Biochemist: An exposed tyrosine sits on one of the target's helices, with a proline beside it and arginines farther along. This is the surface facing our 63-residue minibinder, and it belongs to an archaeal transcription regulator PadR N-terminal domain-containing protein.

The target sequence is: MAEDSDNAGPEIEYERWSLEIRRGALSLAILAIILDGESYGYDIMKKLGGEEYDSLQLEPSTTYPLLRRLEKRGILEGRWSDSSGKRRRLYYVTRDGRRILRRMVKSWQSMNDQLMLLIKEAGLN

The starting binder is: EYYFENKEEVKYFLEFVEAEADLLGEEILKKMAQRLLKDYKEKGIFDEELLKEAVKRFNRVMR

Structure prediction before any mutation:
């Protein structure tokens, strides 16, 4: 019989929670990066994968479907760019996308403030 | 590790994979994407094991 590690169950729940948070935050992060000047999916992935954003890292296979979904929903506009017979998908934040991003930011800030208040009132050391 | 709502999302994802692999000179990954897209065009389905391997390789290449 294999012995469980000290924190197998609790660490599994932390990992699940962490993944869900990153998935929820990913659209906001992507939109911010594109609005700041990146337009090419590879460059977006490289920026997101940098150490300064290590809490937001997710697999490319999770991120690229989200880019497509944001495009279908009118939040991003994408187009193929052809250079020397090779193609890149370039993304731009639409007017509706900027409006929605502002709402996402306010919603995120509000939730964070309320969660931190709950934690403070609970007395977590 | 990935979530696709339907086969059209898989198709669009594979178009990204093909284009990125081509730009990066990842010939094996490019051919995997091309084969999957061809199968979809001809048969309306994806070889699940090939798709799983393409996703795995794509994530490694793009990280």
């Amino acid at each position: 019989m294999a012995e469980d590690s000290d924190n197998a169950g609790p660490e599994i729940e932390y990992e699940r929670w962490s993944l869900e948070i990153r998935r929820g935050a990913l659209s906001l992060a992507i939109l911010a990066i594109i609005l700041d000047g990146e337009s090419y999916g590879y460059d977006i992935m490289k920026k997101l994968g940098g150490e300064e954003y290590d809490s937001l890292q997710l697999e490319p296979s999770t991120t690229y479907p989200l880019l497509r979904r944001l495009e279908k929903r009118g939040i991003l506009e994408g187009r193929w760019s052809d250079s020397s017979g090779k193609r890149r998908r370039l993304y731009y934040v639409t007017r509706d996308g900027r409006r929605i991003l502002r709402r996402m930011v306010k919603s995120w800030q509000s939730m964070n403030d309320q969660l931190m208040l709950l934690i403070k009132e609970a007395g977590l050391n | 590790e990935y979530y696709f709502e339907n086969k059209e999302e898989v198709k669009y994802f594979l178009e990204f994979v093909e284009a990125e692999a081509d730009l990066l000179g990842e010939e094996i990954l490019k051919k995997m994407a091309q084969r999957l897209l061809k199968d979809y065009k001809e048969k309306g389905i994806f070889d699940e094991e090939l798709l799983k391997e393409a996703v795995k390789r794509f994530n490694r290449v793009m990280r």

Structural biologist: All the structures and outcomes here are computed, and none is measured. That tyrosine is the target's Y64. The binder's first helix initially runs past it, from R69 toward W80 and Y40, while its third helix rests near the target's P60.

Biochemist: The first round is F58->N, in the binder's third helix. How does it fare?

Structural biologist: It ranks lower than the start. F58 lies against the target's P60 and Y64, and with asparagine there is no reliable binding pose. A small amide probably cannot cover those two rings as phenylalanine does.

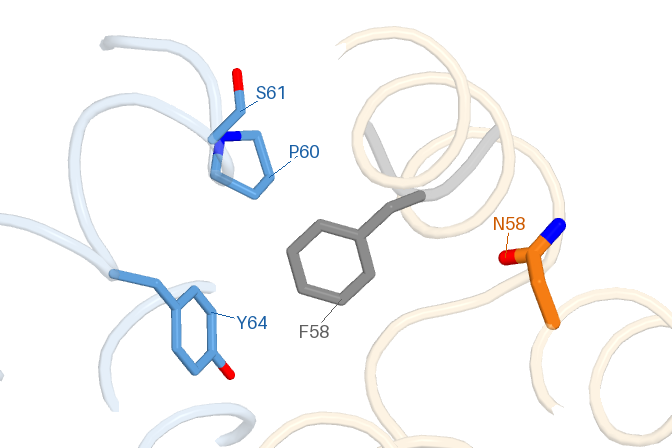
F58->N is overlaid on the earlier pose near P60, S61 and Y64, with the old side chain gray, the new one orange and target residues blue. In every panel, a dashed line is a polar contact in that particular model; the description keeps to bonds found in a majority of the models.

Biochemist: What about E15->D, in the first helix?

Structural biologist: That swap is predicted to be tolerated, with no clear gain. E15 only grazes the target's W80, whereas aspartate settles against it. The pose shifts, adding a salt bridge from binder E20 to target R88 but loosening the binder's N-terminal loop from S61, T62 and P65. The start remains the working design.

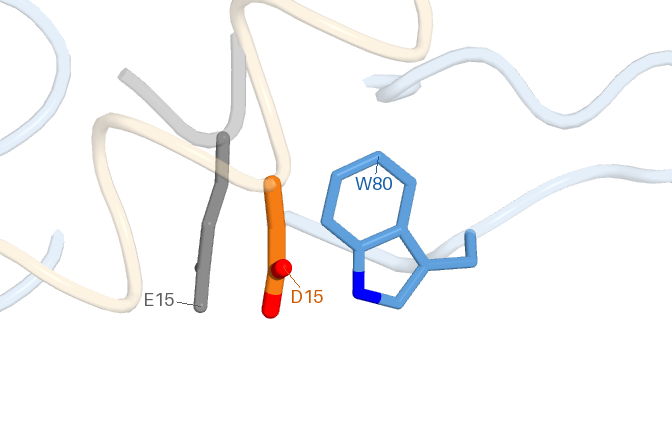
E15->D is shown beside target W80.

Biochemist: And E20->F, farther along that helix?

Structural biologist: The ranking hardly moves. Glutamate touches and hydrogen-bonds to the target's Y40, while phenylalanine leans on Y42 instead. Contact between rings may compensate for the lost bond, but the swap is not kept.

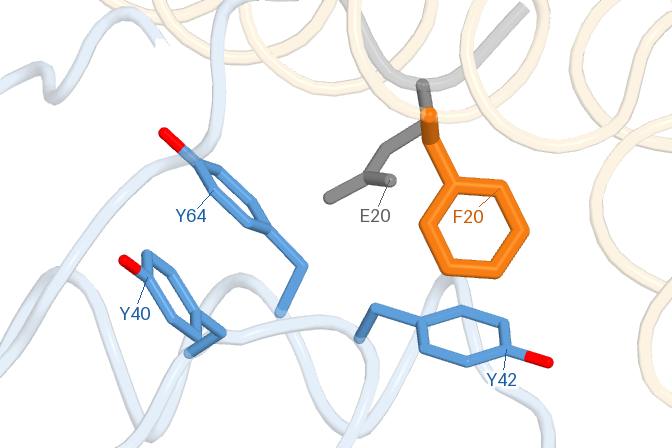
E20->F is shown with target Y40, Y42 and Y64.

Biochemist: Suppose the same position takes E20->P.

Structural biologist: Proline is predicted to be damaging. It cannot make the side-chain hydrogen bond to Y40, and the binder has no dependable placement. Since phenylalanine also gives up that bond, the likelier problem is that proline lacks a backbone NH and disturbs the helix.

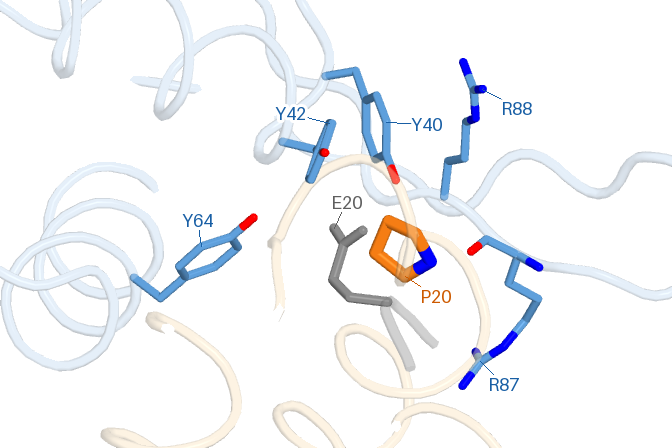
E20->P is overlaid on the earlier pose near target Y40, Y42, Y64, R87 and R88.

Biochemist: What does E9->K do, early in the first helix?

Structural biologist: The variant is predicted to bind worse. E9 forms a salt bridge with the target's R69, and lysine would put a positive charge beside that arginine. Repulsion may explain why the pose becomes uncertain.

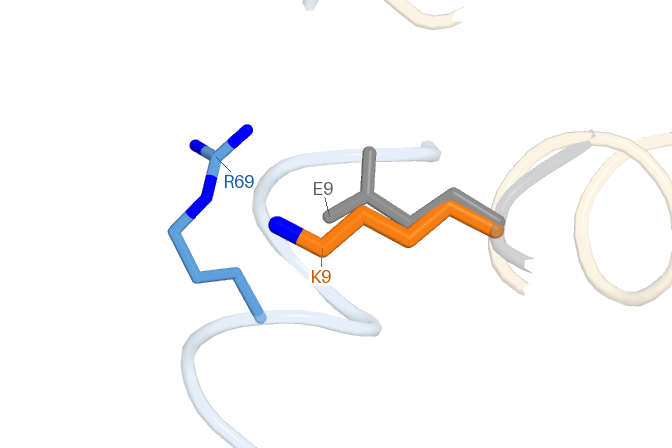
E9->K is overlaid on the earlier pose beside target R69.

Biochemist: How about Y12->W, one turn along?

Structural biologist: It ranks about level and is set aside. Tyrosine lies along the target's R68 and hydrogen-bonds to it. Tryptophan loses the bond but spreads across R68 and K72, whose long side chains can suit an aromatic face. The binder's first two residues also let go of T62 and S61.

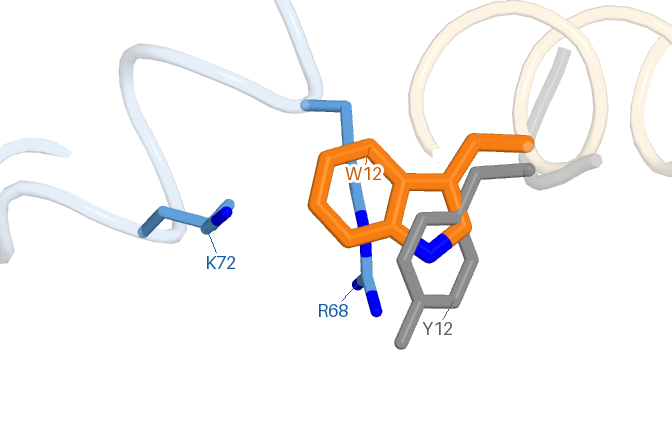
Y12->W is shown with target R68 and K72.

Biochemist: And R63->M, at the binder's C-terminus?

Structural biologist: Methionine is predicted to be tolerated, without improving on the start. R63 makes a salt bridge with the target's E59 and a backbone hydrogen bond to K46. Methionine trades these for a nonpolar contact with P60, while binder Y12 gains hydrogen bonds to target E71 and Y91. The terminal salt bridge seems dispensable.

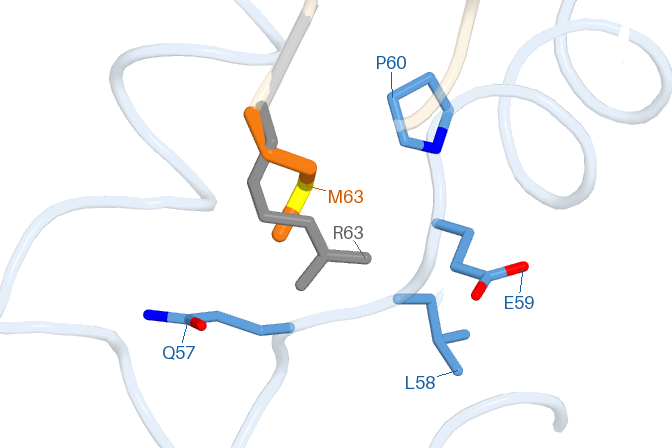
R63->M is shown near target Q57, L58, E59 and P60.

Biochemist: Back in the third helix, what happens with F58->Q?

Structural biologist: Glutamine ranks lower. The phenylalanine contact with the target's P60 and Y64 goes, and no convincing pose replaces it. Both amides fare poorly, which suggests that this arrangement needs nonpolar bulk there.

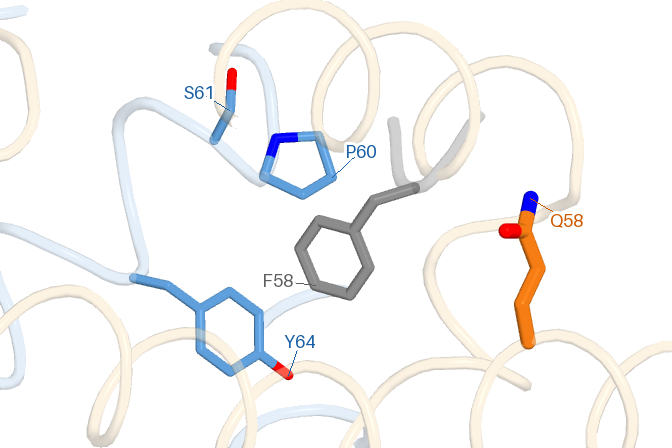
F58->Q is overlaid on the earlier pose near target P60, S61 and Y64.

Biochemist: What of R35->E, in the second helix?

Structural biologist: This is predicted to be advantageous, and it becomes the working design. Neither residue touches the target consistently, so direct contacts do not explain the gain. Elsewhere, binder E5 picks up a salt bridge with target K72 and E9 meets R68, while F13 leaves S61. A more negative binder may suit this basic surface.

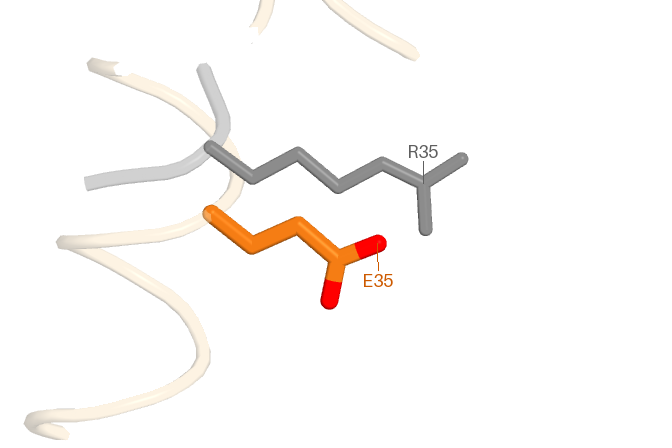
R35->E is shown with no target residue close enough to draw.

Biochemist: How does F4->N + E20->D compare, changing the N-terminal loop and first helix together?

Structural biologist: The pair ranks far lower. In the working design, F4 only brushes the target's Y64 and P65, and E20 hydrogen-bonds to Y40. The variant has no trustworthy pose. Lost nonpolar surface or the shorter reach of aspartate could be responsible, and this round cannot separate them.

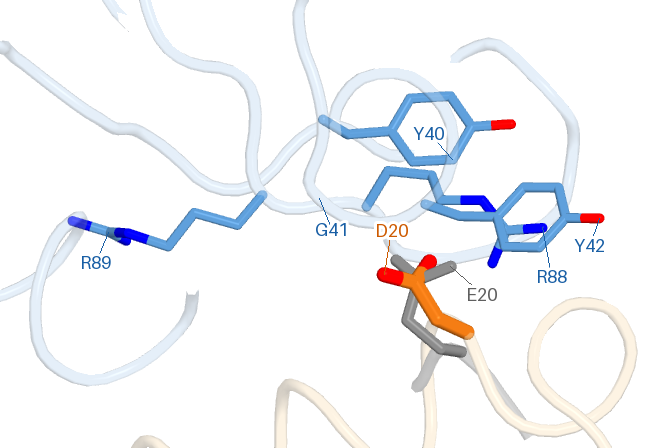
E20->D, one swap of the pair, is shown near target Y40, G41, Y42, R88 and R89.

Biochemist: And Y12->D?

Structural biologist: In this design it is predicted to bind worse. Y12 rests against the target's R68 and makes a backbone hydrogen bond to Y64, but aspartate leaves the placement unresolved. An acid might seem suited to arginine, yet this pose may rely on the broad surface of a ring.

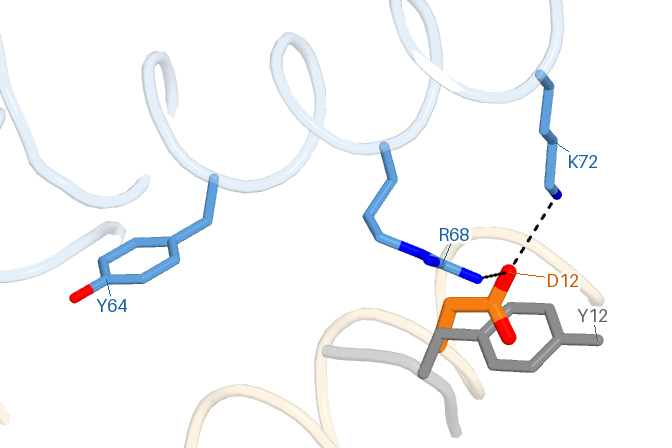
Y12->D is shown with target Y64, R68 and K72.

Biochemist: What follows from E9->A?

Structural biologist: Alanine is predicted to be severely damaging. E9 now forms salt bridges with the target's R68 and K72, and without it no firm pose emerges. Alanine adds no repulsion, so losing the acid appears costly in itself.

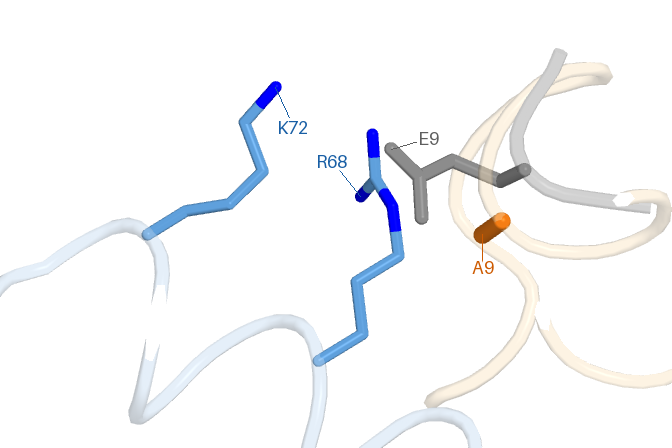
E9->A is shown with target R68 and K72.

Biochemist: What about F16->D, in the middle of the first helix?

Structural biologist: It ranks higher and is carried forward alongside E35. F16 contacts the target's G41, M45, Y64 and R89. Aspartate keeps contact with Y64 and forms a salt bridge with R68. The pose shifts, so binder E9 pairs with R69 again, Y3 makes a backbone hydrogen bond to R69, and F13 gains contact with P65. The new charge pairing plausibly outweighs the lost ring.

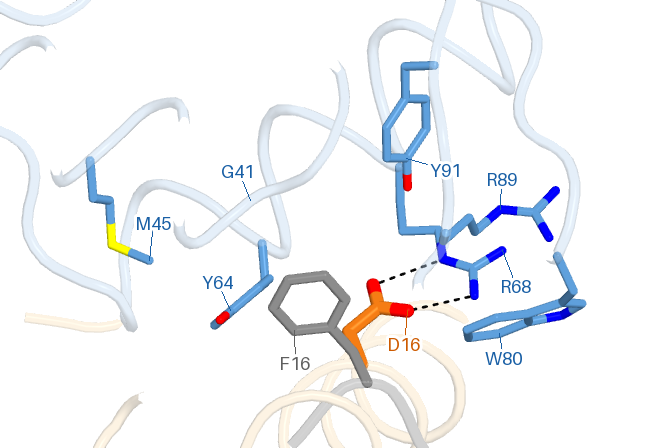
F16->D is shown among target G41, M45, Y64, R68, W80, R89 and Y91.

Biochemist: In that setting, how does E9->R fare?

Structural biologist: Predicted binding is much worse. The salt bridge with the target's R69 is lost, and the binder cannot be placed with any certainty. As with lysine, a positive side chain probably conflicts with the arginine it faces.

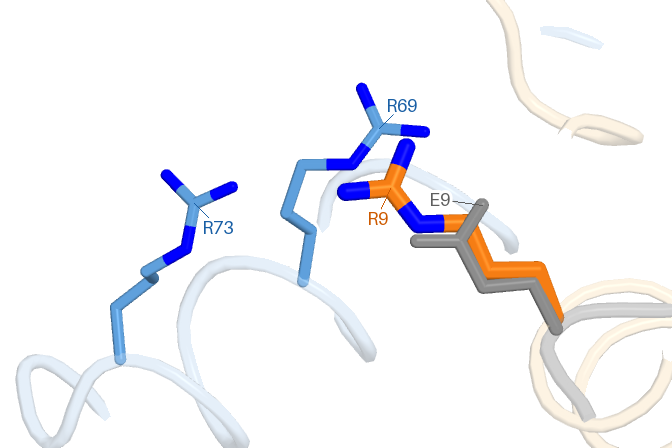
E9->R is overlaid on the earlier pose near target R69 and R73.

Biochemist: And E9->Q + D16->L, both in the first helix?

Structural biologist: Together they rank far below the working design. They remove the acids paired with the target's R69 and R68, and no reliable pose remains. The result fits the other swaps at position 9, though neither change can be blamed individually.

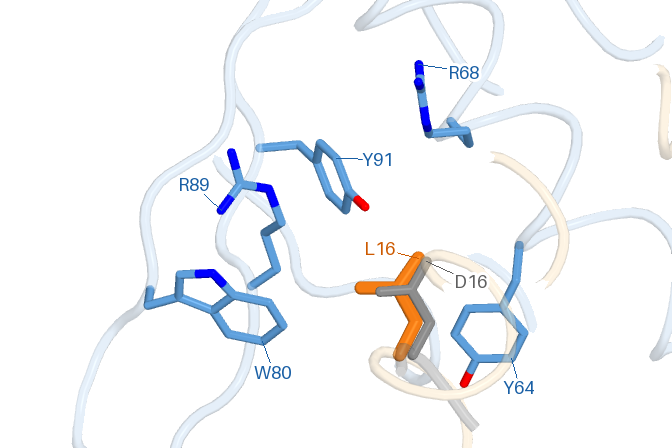
D16->L, one swap of the pair, is shown near target Y64, R68, W80, R89 and Y91.

Biochemist: What happens with Y12->D + L23->Y, along the same helix?

Structural biologist: The combination is predicted to bind better, and both swaps join the working design. D12 lies against the target's R68, as tyrosine did. Y23 keeps leucine's contacts with Y42 and R88 and adds a hydrogen bond to R88, which also gains a salt bridge from binder E20. Aspartate at 12 ranked lower on its own, but that was before F16->D shifted the pose. It may now fit better, or Y23 may offset its cost, so neither swap gets sole credit.

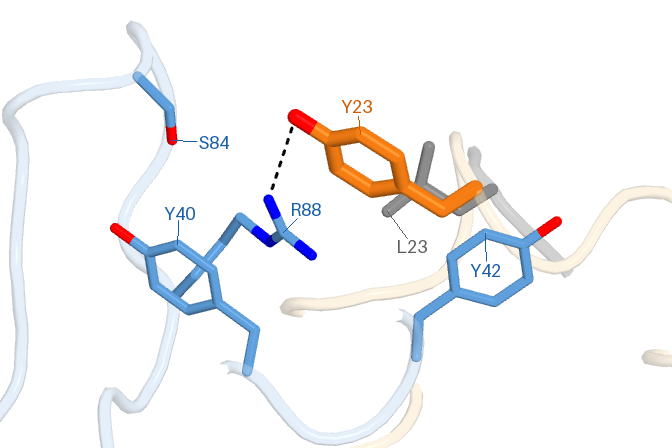
L23->Y, one swap of the pair, is shown with target Y40, Y42, S84 and R88.

Biochemist: How does E20->P fare in this design?

Structural biologist: It is predicted to be very damaging. E20 now hydrogen-bonds to the target's Y64 and the backbone of G41 and Y42, besides pairing with R88. Proline cannot supply that network and probably distorts the helix, and the pose is left in doubt.

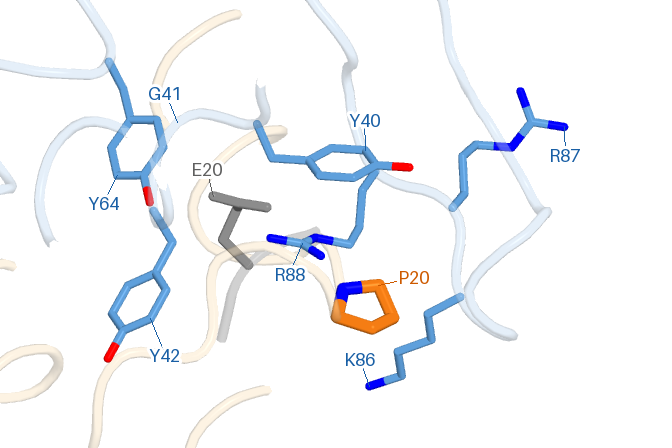
E20->P is overlaid on the earlier pose near target G41, Y42, Y64 and R88.

Biochemist: What about E8->R, near the start of the first helix?

Structural biologist: The ranking is essentially unchanged, and E8 stays. Neither side chain makes a lasting target contact, which probably explains why charge reversal is tolerated here, unlike at neighboring E9.

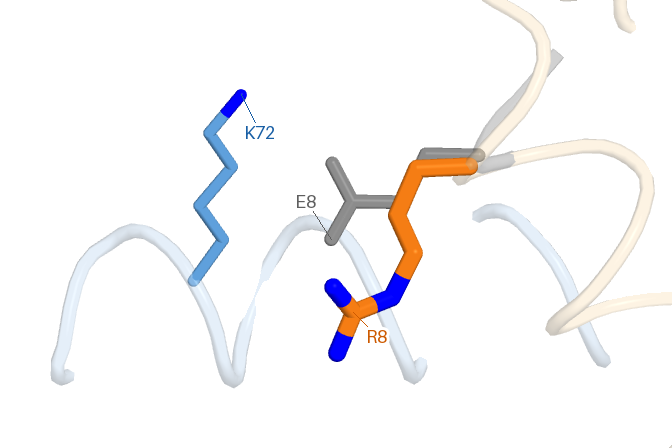
E8->R is shown near target K72.

Biochemist: And E1->S, at the N-terminus?

Structural biologist: Serine ranks higher and is kept. Neither residue holds a steady contact at this stage, so the cause is unclear. Elsewhere, binder E5 gains a salt bridge with target R73, E20 meets G41, and L24 meets M45.

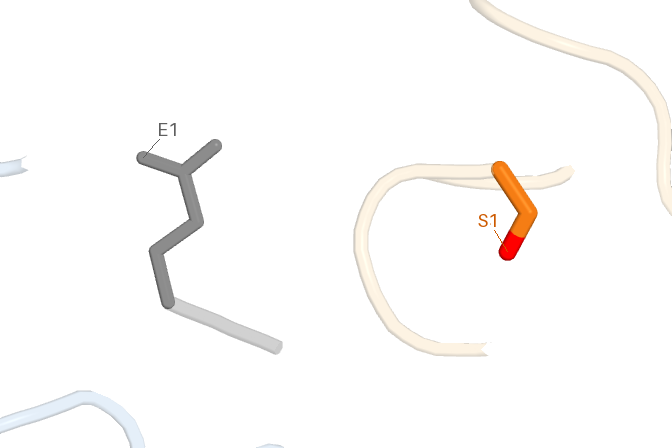
E1->S is shown with the old binder overlaid on the new pose and no target residue close enough to draw.

Biochemist: Which design comes out best overall?

Structural biologist: The one carrying E1->S + Y12->D + F16->D + L23->Y + R35->E. It ranks far above the start, with a confidently predicted interface.

Its sequence is: SYYFENKEEVKDFLEDVEAEADYLGEEILKKMAQELLKDYKEKGIFDEELLKEAVKRFNRVMR

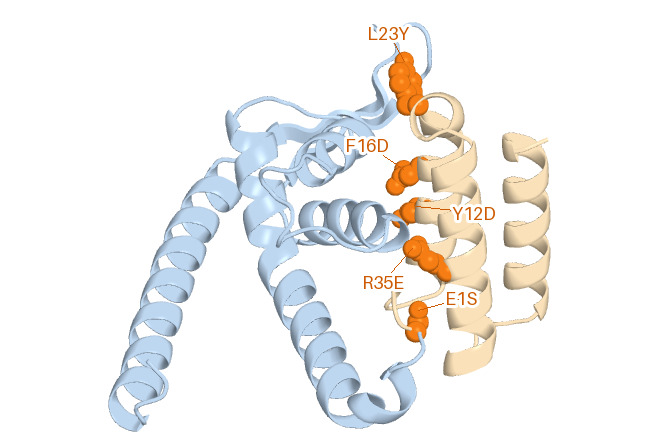
The final complex shows the target in pale blue and the binder in pale orange, with side chains that differ from the start as orange spheres.

Biochemist: So what does this target want from a binder?

Structural biologist: The predictions favor acids facing its arginines. Binder E9 has the strongest support and pairs with R69, while E5 reaches R69 and R73, and E15 and D16 pair with R68. Farther along, E20 links Y42, Y64 and R88, Y23 adds a ring and a hydrogen bond at R88, and D22 pairs with K86.

They also favor nonpolar cover around the target's Y64, P65, P60 and M45, supplied by binder F4, F13, L24, I28 and M32, although these are largely untested individually. The second helix now faces P60, with E35 hydrogen-bonding to S61 despite the like charge of nearby E59.

The swaps to avoid are those that remove or reverse the charge at position 9 or put proline at 20. Amides at 58 and a lone aspartate at 12 are disfavored in the earlier poses, so each side chain needs judging in the pose it will occupy.